The target is a bacterial protein listed as an addiction module antitoxin, and the sequence used may be just one domain of it.

Target sequence: MYTLLAKPAVEKDLYSINPKDLPALNEKIKSLMTQPRQSHTEKLRGTDGYRLRVGKYRILYEIDDKSKTVTVCKVLHRKEAYR

The site combines a strand near the target's N-terminus with neighbouring helices. The binder is a nanobody, and both chains are numbered sequentially, without an antibody numbering scheme.

Starting nanobody: QVQLVESGGGLVQAGDSLRLSCAASGRTSSLINMGWFRQALGKEREFVAVINWQFGSTYYTDSVKGRFTISRDNAKNTVYLQMNSLKPEDTAVYYCARTSDHRLSLAVSPSEYSYWGQGTQVTVSS

Backbone model:
């Protein structure tokens, strides 16, 4: 089971999200502790970064297997995410 | 800065209930854990319960499962420990604690907590 951390920016990201969407988003973020690499996870080219889609949102995160740590870096609305 | 103030301790009989409160002041974040630890005379501080503020998920040490409930009041920036069916072995100083990092997983080790209250004594007599 991985330790789940967040960069400071994520607090603001989560605060700006429509409250009706937060339950599903929070469950998906929490799932990264047990399944940091899920079938719907996309590894971002040239980085240690990963992206996971949740409805209209994208969770950007990094995995450090040595320390067993997942760090959530950003939570973005679909229209603002790069792809 | 973060300050934590516990209240609600006291002397009770075995089988009684108590509710501890921990009021947090200063800069707050939803990306933290708040927990309860206890220290009995002559023993090391031990984990009791934790709540993740963002997710509301909880975890308890085995000896208190089914008897203790940790909860939060977001509006009052307060965490509670409801202690039912108290036993003499629950006698200890109870400490409220908070993590400093933006943490979304549950923290059960004292070393993961940066902010501590002064403690409140709970004494359970037979």

Every structure and binding outcome here is computed, and none has been measured.

At the start, the binder's CDR1 loop meets target Glu11, while CDR2 lies against the helical residues Leu14, Asn26, Ile29 and Lys30. CDR3 pairs its backbone with the target strand at Leu4 and Ala6. Each round changes the working design, meaning the best one so far.

Round 1: what happens if binder Val108, a CDR3 residue with no stable target contact, is changed to Thr?

Prediction: Binding is improved, and Thr108 joins the working design. The threonine makes no stable contact either, so the interface does not explain the gain.

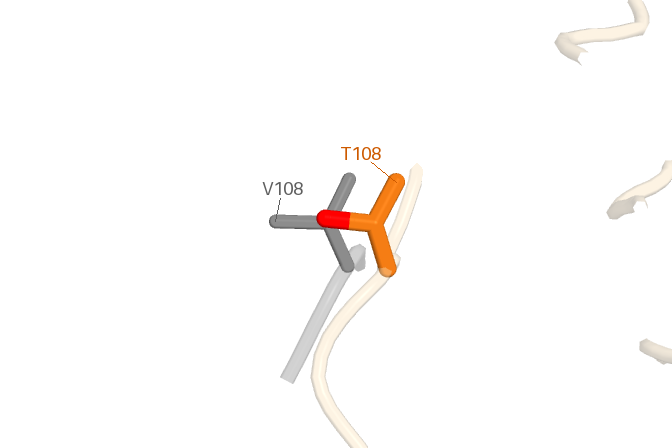
Val108 to Thr, with no target residue near enough to draw; close-ups show old side chains in gray, new ones in orange and target residues in blue. Dashes in these pictures mark polar contacts in a single prediction; the text follows the consensus of the predictions, so the two can differ.

Round 2: what comes of Ser29 to Arg with Ser105 to Gly? In CDR1, Ser29 hydrogen-bonds to target Glu11. In CDR3, Ser105 rests against target Leu4 and bonds to its backbone through both main chain and side chain.

Prediction: The pair reduces predicted binding and is dropped. Arg29 lies against Glu11 without a hydrogen bond, and Gly105 keeps only the main-chain bond. Binder Leu104 gains target Ile29 and Val72, while Phe55 loses target Lys30. Losing either serine's hydroxyl could be the cost.

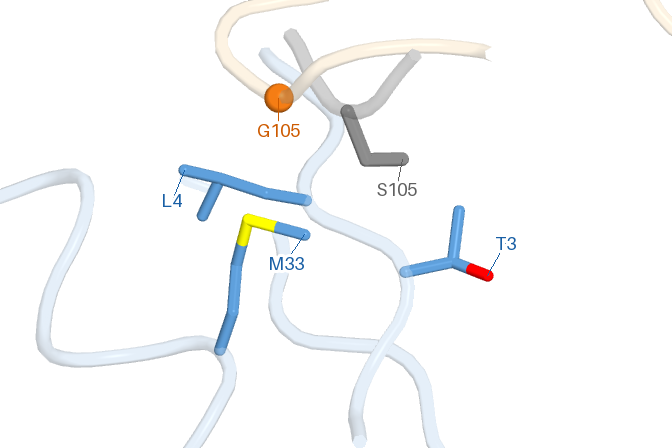
Ser105 to Gly, with target Thr3, Leu4 and Met33.

Round 3: how does the design respond to Ser30 to Thr and Leu104 to Ile? The backbone of Ser30 bonds to target Glu11, while Leu104 pairs with the backbone of target Leu4 and presses against Leu4 and Ala6.

Prediction: Binding is reduced, so neither change stays. Both backbone bonds survive, and Ile104 also reaches target Leu5, Ile29 and Val72, but binder Phe55 loses Lys30. Branching close to the backbone may shift the fit despite the wider contact.

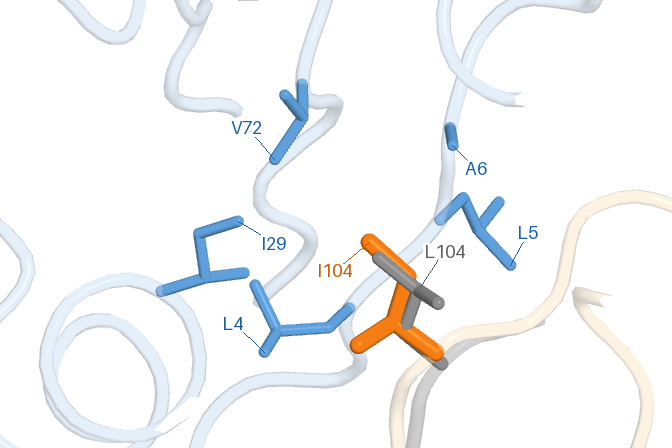
Leu104 to Ile, with target Leu4, Leu5, Ala6, Ile29 and Val72.

Round 4: what about Asp101 to Glu and Glu112 to Asp, at CDR3 positions that make no lasting target contact?

Prediction: The swaps are tolerated but not kept, with predicted binding essentially unchanged. Both preserve the charge and neither engages the target, which probably explains the indifference.

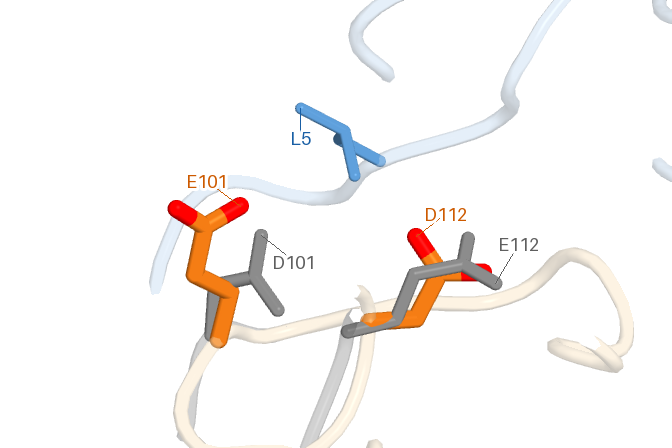
Asp101 to Glu and Glu112 to Asp, with target Leu5.

Round 5: what if Asp101 to Glu comes with Leu104 to Phe? Asp101 has no regular contact, while Leu104 sits against target Leu4 and Ala6.

Prediction: This is severely damaging and is discarded. The model finds no reliable binding pose. Since Glu101 was tolerated in round 4, the likelier cause is a ring too bulky for the space beside the target strand.

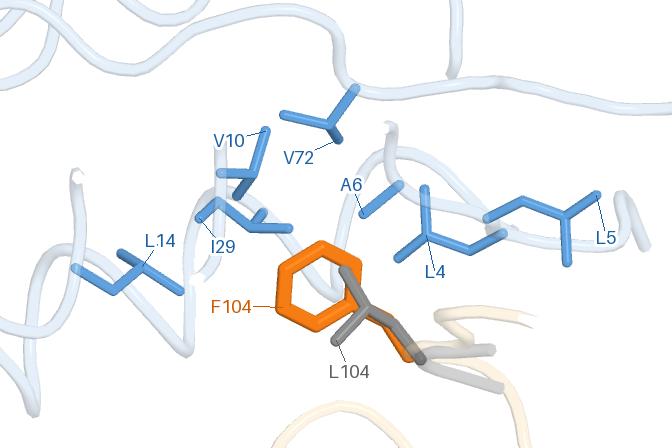
Leu104 to Phe, with target residues including Leu4, Ala6, Ile29 and Val72.

Round 6: what follows from Ser57 to Asp and His102 to Phe? Ser57 in CDR2 only grazes target Lys30. His102 in CDR3 pairs with the backbone of target Ala6 and leans on Ala6 and Pro8.

Prediction: Predicted binding improves, and both changes are carried forward. Asp57 forms a salt bridge with Lys30, while Phe102 retains the histidine's contacts. The charge pair plausibly helps, as may a more hydrophobic ring against proline, but their shares cannot be separated here.

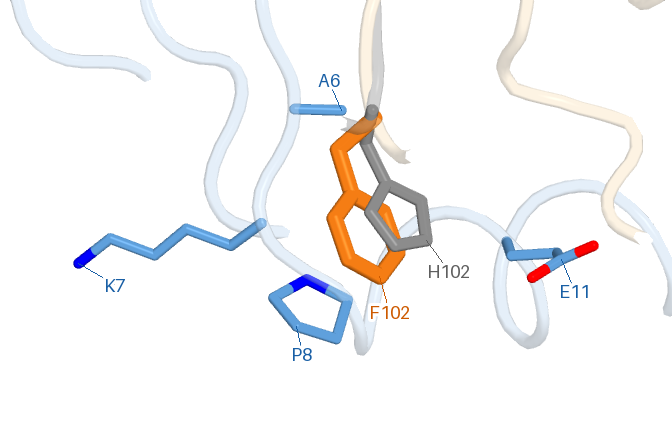
His102 to Phe, with target Ala6, Lys7, Pro8 and Glu11.

Round 7: how do Phe55 to His and Ser105 to Tyr fare? Phe55 in CDR2 lies against target Asn26 and Lys30, and Ser105 bonds to the backbone of target Leu4.

Prediction: Binding is sharply reduced, and the working design stands. The variant has no dependable pose. Histidine may be too polar for the helix face, tyrosine too large beside the strand, or both.

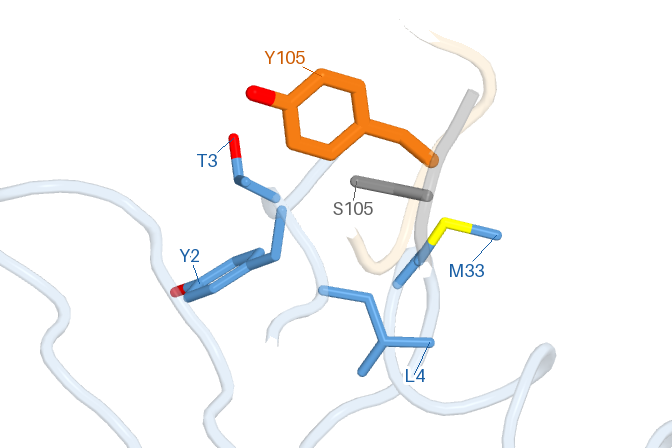
Ser105 to Tyr, overlaid on the earlier pose, with target Tyr2, Thr3, Leu4 and Met33.

Round 8: what does Glu112 to Asp do alone, at a position with no consistent target contact?

Prediction: Binding is about the same, and Glu112 remains. The shorter acid also stays clear of the target, so its length seems to matter little.

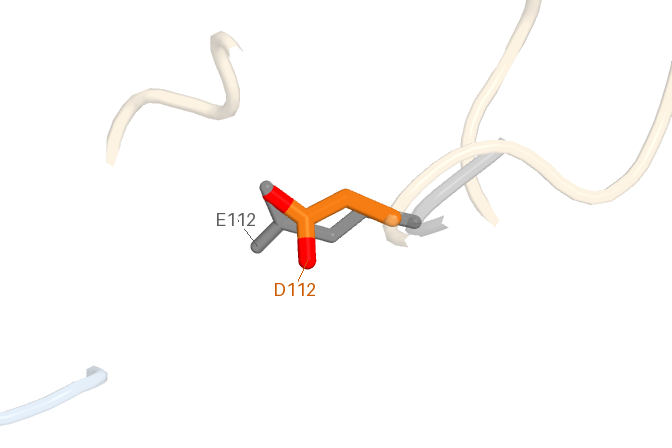
Glu112 to Asp, with no target residue close enough to show.

Round 9: what is the effect of Phe55 to Ala, where the ring meets target Asn26 and Lys30?

Prediction: The change is highly damaging and is set aside. Ala55 only brushes Asn26, and a new hydrogen bond from binder Ser30 to target Glu11 does not compensate. This position appears to need enough bulk to cover the helix surface.

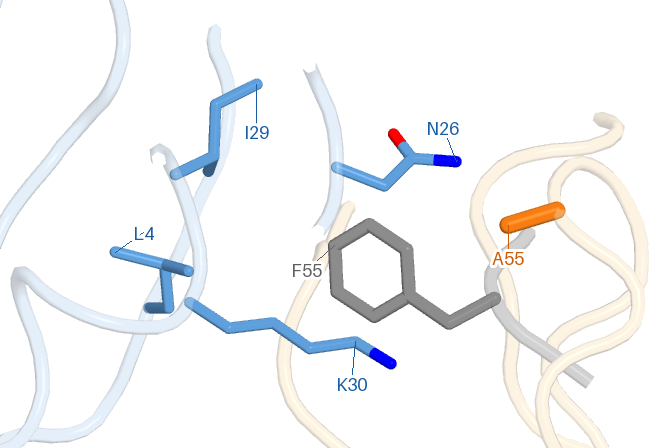
Phe55 to Ala, with target Leu4, Asn26, Ile29 and Lys30.

Round 10: what happens with Arg103 to Ser, at a CDR3 residue that rests on target Leu5?

Prediction: Predicted binding falls steeply, so Arg103 stays. Ser103 makes only glancing contact with target Leu4 and Leu5, although binder Phe55 picks up target Ile29. Arginine's long hydrocarbon stem probably covers Leu5 in a way serine cannot.

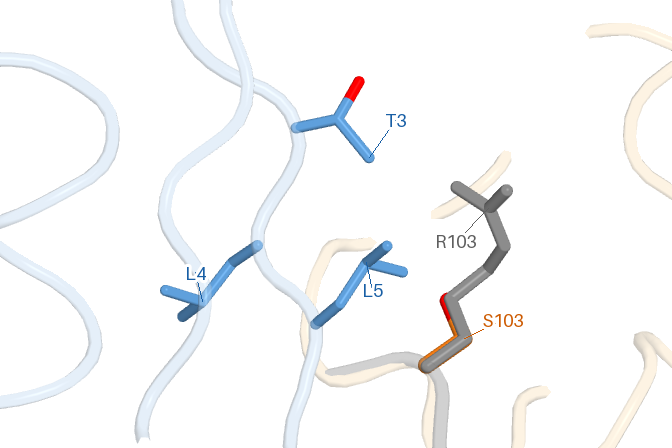
Arg103 to Ser, with target Thr3, Leu4 and Leu5.

Round 11: what comes of Leu104 to Ile with Ser105 to Phe? Both old residues pair with the backbone of target Leu4 and touch that residue, and Leu104 here also contacts Ala6 and Val72.

Prediction: The combination is strongly damaging and is left behind. No convincing pose emerges. Ile104 still allowed a pose in round 3, which casts suspicion on the large ring at 105.

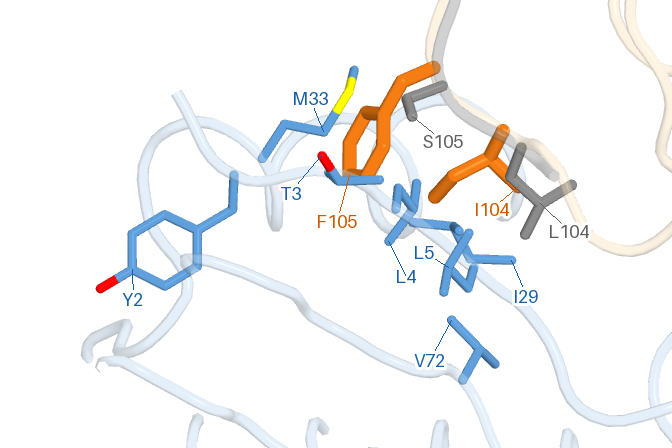
Leu104 to Ile and Ser105 to Phe, overlaid on the earlier pose, with target residues including Leu4, Ile29, Met33 and Val72.

Round 12: what about Leu104 to Val and Ser105 to Tyr, at the same positions bonded to target Leu4?

Prediction: Binding is greatly reduced, and neither is adopted. Again the model cannot settle on a pose. Valine may underfill the leucine's space while tyrosine crowds the paired backbones.

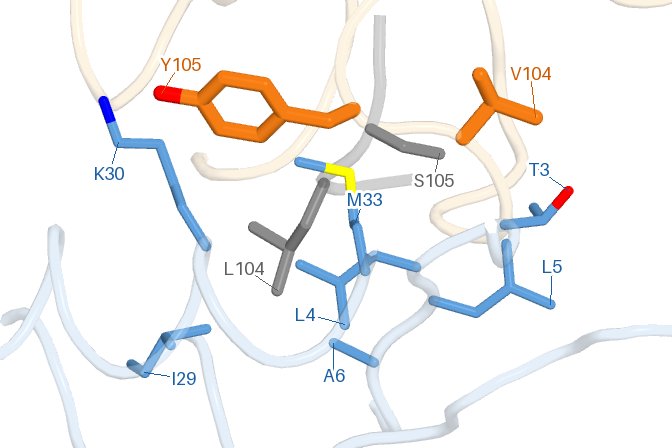
Leu104 to Val and Ser105 to Tyr, overlaid on the earlier pose, with target residues including Leu4, Ala6, Ile29 and Met33.

Round 13: how does the design take Phe102 to Tyr and Ser105 to Leu? Phe102 contacts target Ala6 and Pro8, and Ser105 bonds to target Leu4.

Prediction: The pair is very damaging and goes no further. The complex has no trustworthy pose. Leucine adds bulk and removes the serine hydroxyl, making it a plausible cause, though Tyr102 cannot be cleared.

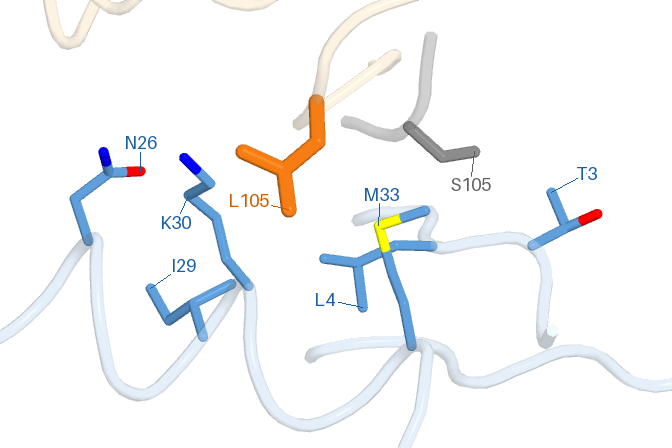
Ser105 to Leu, with target residues including Thr3, Leu4, Ile29 and Met33.

Round 14: what does Asp57 to Asn do, given the aspartate's salt bridge with target Lys30?

Prediction: Binding drops heavily, and Asp57 is retained. No reliable pose is found. Asparagine has a similar shape but no charge, suggesting that the salt bridge matters. Earlier designs held a pose with neutral Ser57, however, so charge alone does not explain so large a loss.

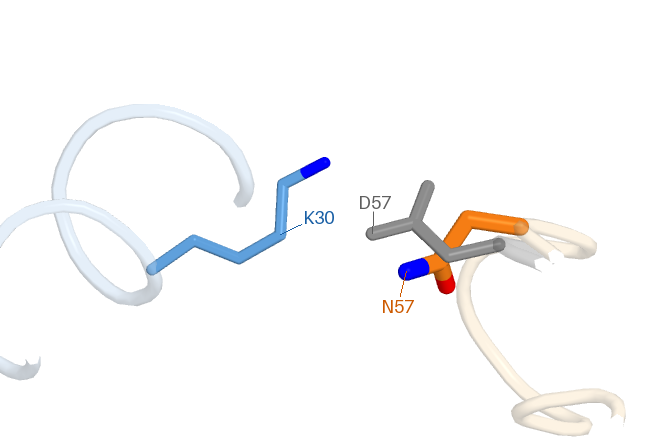
Asp57 to Asn, overlaid on the earlier pose, with target Lys30.

Round 15: what if Leu31 goes to Asp and Phe102 to Arg? Leu31 in CDR1 nestles against target Val10 and Glu11, while Phe102 meets Ala6 and Pro8.

Prediction: Predicted binding is much reduced, and both are rejected. Arg102 keeps the earlier contacts and adds a salt bridge to Glu11, but Asp31 puts a negative charge beside that same glutamate. Repulsion and lost hydrophobic contact may outweigh the new bridge.

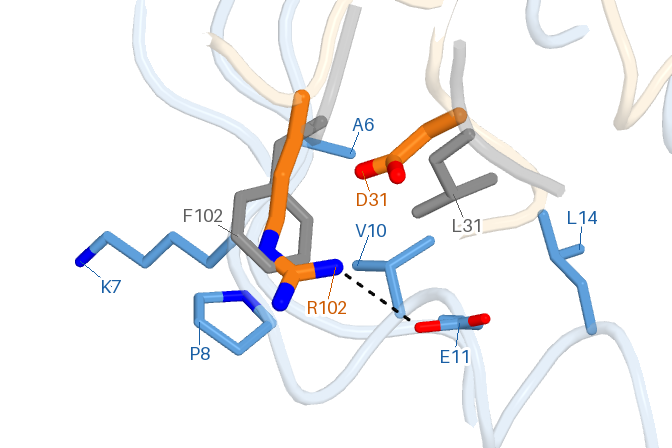
Leu31 to Asp and Phe102 to Arg, with target residues including Ala6, Pro8, Val10 and Glu11.

Round 16: what results from Gln54 to Tyr and Phe55 to Met in CDR2? Gln54 touches target Leu14, and Phe55 covers Asn26 and Lys30.

Prediction: The pair is advantageous and enters the working design. Tyr54 spans Leu14 and Asn26 and hydrogen-bonds to Asn26, while Met55 preserves the phenylalanine's contacts. Binder Ser30 also gains hydrogen bonds to target Glu11 and Tyr15. Tyrosine seems suited to this mixed hydrophobic and polar patch, and flexible methionine may accommodate it, but neither is tested alone.

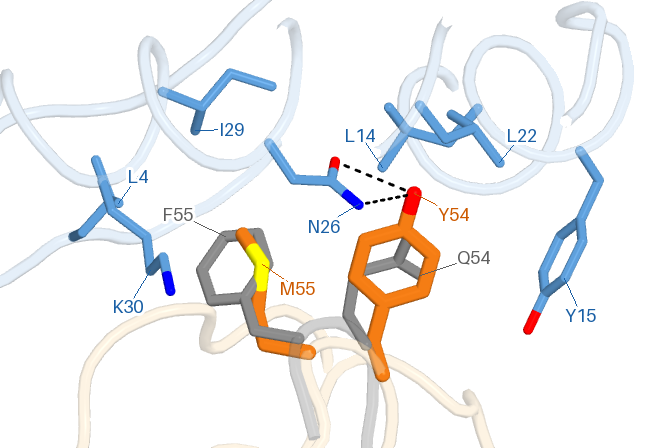
Gln54 to Tyr and Phe55 to Met, with target residues including Leu14, Tyr15, Asn26 and Lys30.

Round 17: how do Ser30 to Thr and Ser105 to Ala fare? Ser30 now bonds to target Glu11 and Tyr15 and rests on Tyr15. Ser105 bonds to target Leu4 and touches Leu4 and Met33.

Prediction: Binding is reduced by a wide margin, so both serines stay. Thr30 keeps the hydrogen bonds but no longer rests on Tyr15. Ala105 still touches Leu4 and Met33 but loses its hydrogen bonds, even the main-chain one. The serine hydroxyl may help hold the strands together, though Thr30 could share the blame.

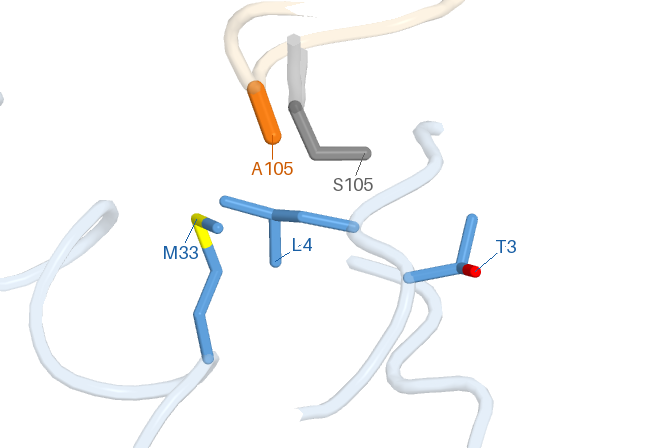
Ser105 to Ala, with target Thr3, Leu4 and Met33.

Round 18: what follows from Leu31 to Ser and Met55 to Ala? Leu31 lies against target Glu11, and Met55 against Asn26 and Lys30.

Prediction: The changes are severely damaging and are not kept. The pose becomes uncertain. Both remove hydrophobic bulk, and round 9 suggests that Ala55 could account for much of the loss.

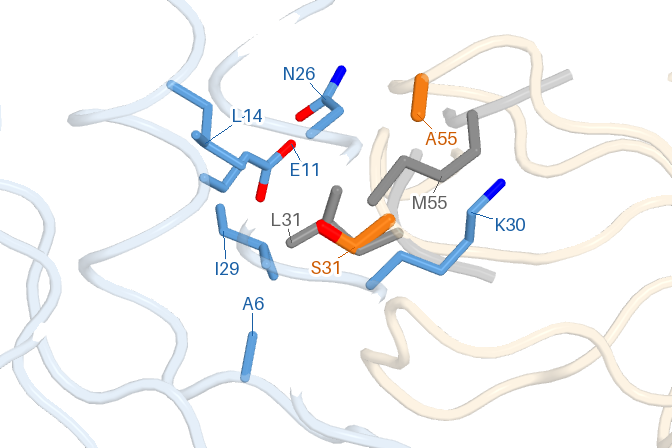
Leu31 to Ser and Met55 to Ala, with target residues including Glu11, Leu14, Asn26 and Lys30.

Round 19: what is the effect of Leu104 to Ser, where the leucine pairs with target Leu4 and contacts Leu4 and Ala6?

Prediction: Predicted binding is drastically reduced, and Leu104 stays. No credible pose remains. Serine could in principle make the same backbone bond, so the missing hydrophobic side chain is the likely cause.

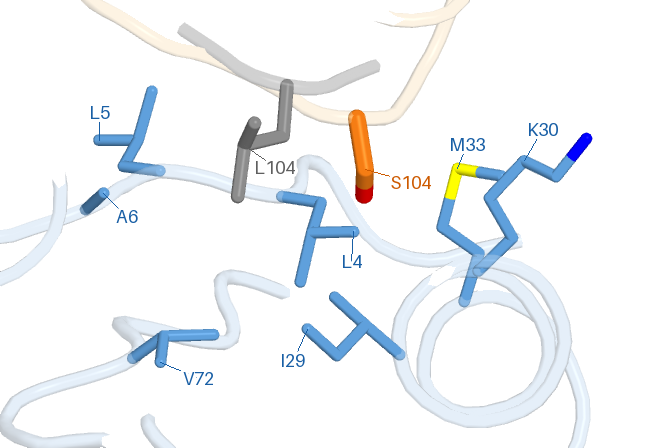
Leu104 to Ser, overlaid on the earlier pose, with target residues including Leu4, Ala6, Ile29 and Val72.

The best design overall comes from round 16 and carries Gln54 to Tyr, Phe55 to Met, Ser57 to Asp, His102 to Phe and Val108 to Thr. Its predicted binding is greatly improved over the start, and its interface is modelled with confidence.

Final nanobody: QVQLVESGGGLVQAGDSLRLSCAASGRTSSLINMGWFRQALGKEREFVAVINWYMGDTYYTDSVKGRFTISRDNAKNTVYLQMNSLKPEDTAVYYCARTSDFRLSLATSPSEYSYWGQGTQVTVSS

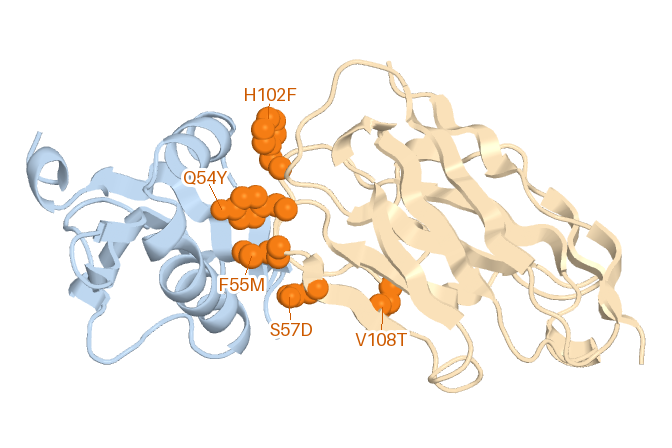
The whole final complex, with the target in pale blue, the binder in pale orange and side chains that differ from the start as orange spheres.

What does this target want from a binder?

The predictions favor a CDR3 that pairs its backbone with target Leu4 and Ala6. It carries a ring at 102 against target Pro8, a long side chain at 103 over Leu5, leucine at 104 and a small, hydrogen-bonding serine at 105. Every variant that replaces 104 or 105 fares worse, although those at 105 always include another change.

On the helices, they favor Tyr54 against target Leu14 and Asn26, a sizeable hydrophobic residue such as Met55 over Asn26 and Lys30, and Asp57 opposite Lys30. In CDR1, Ser29 and Ser30 supply hydrogen bonds to target Glu11, with Ser30 also reaching Tyr15 and Leu31 providing packing. Thr108 is favored for reasons the contacts do not reveal.

The predictions argue against bulk at binder position 105, small side chains at 55, 103 or 104, asparagine at 57, and an acid next to target Glu11.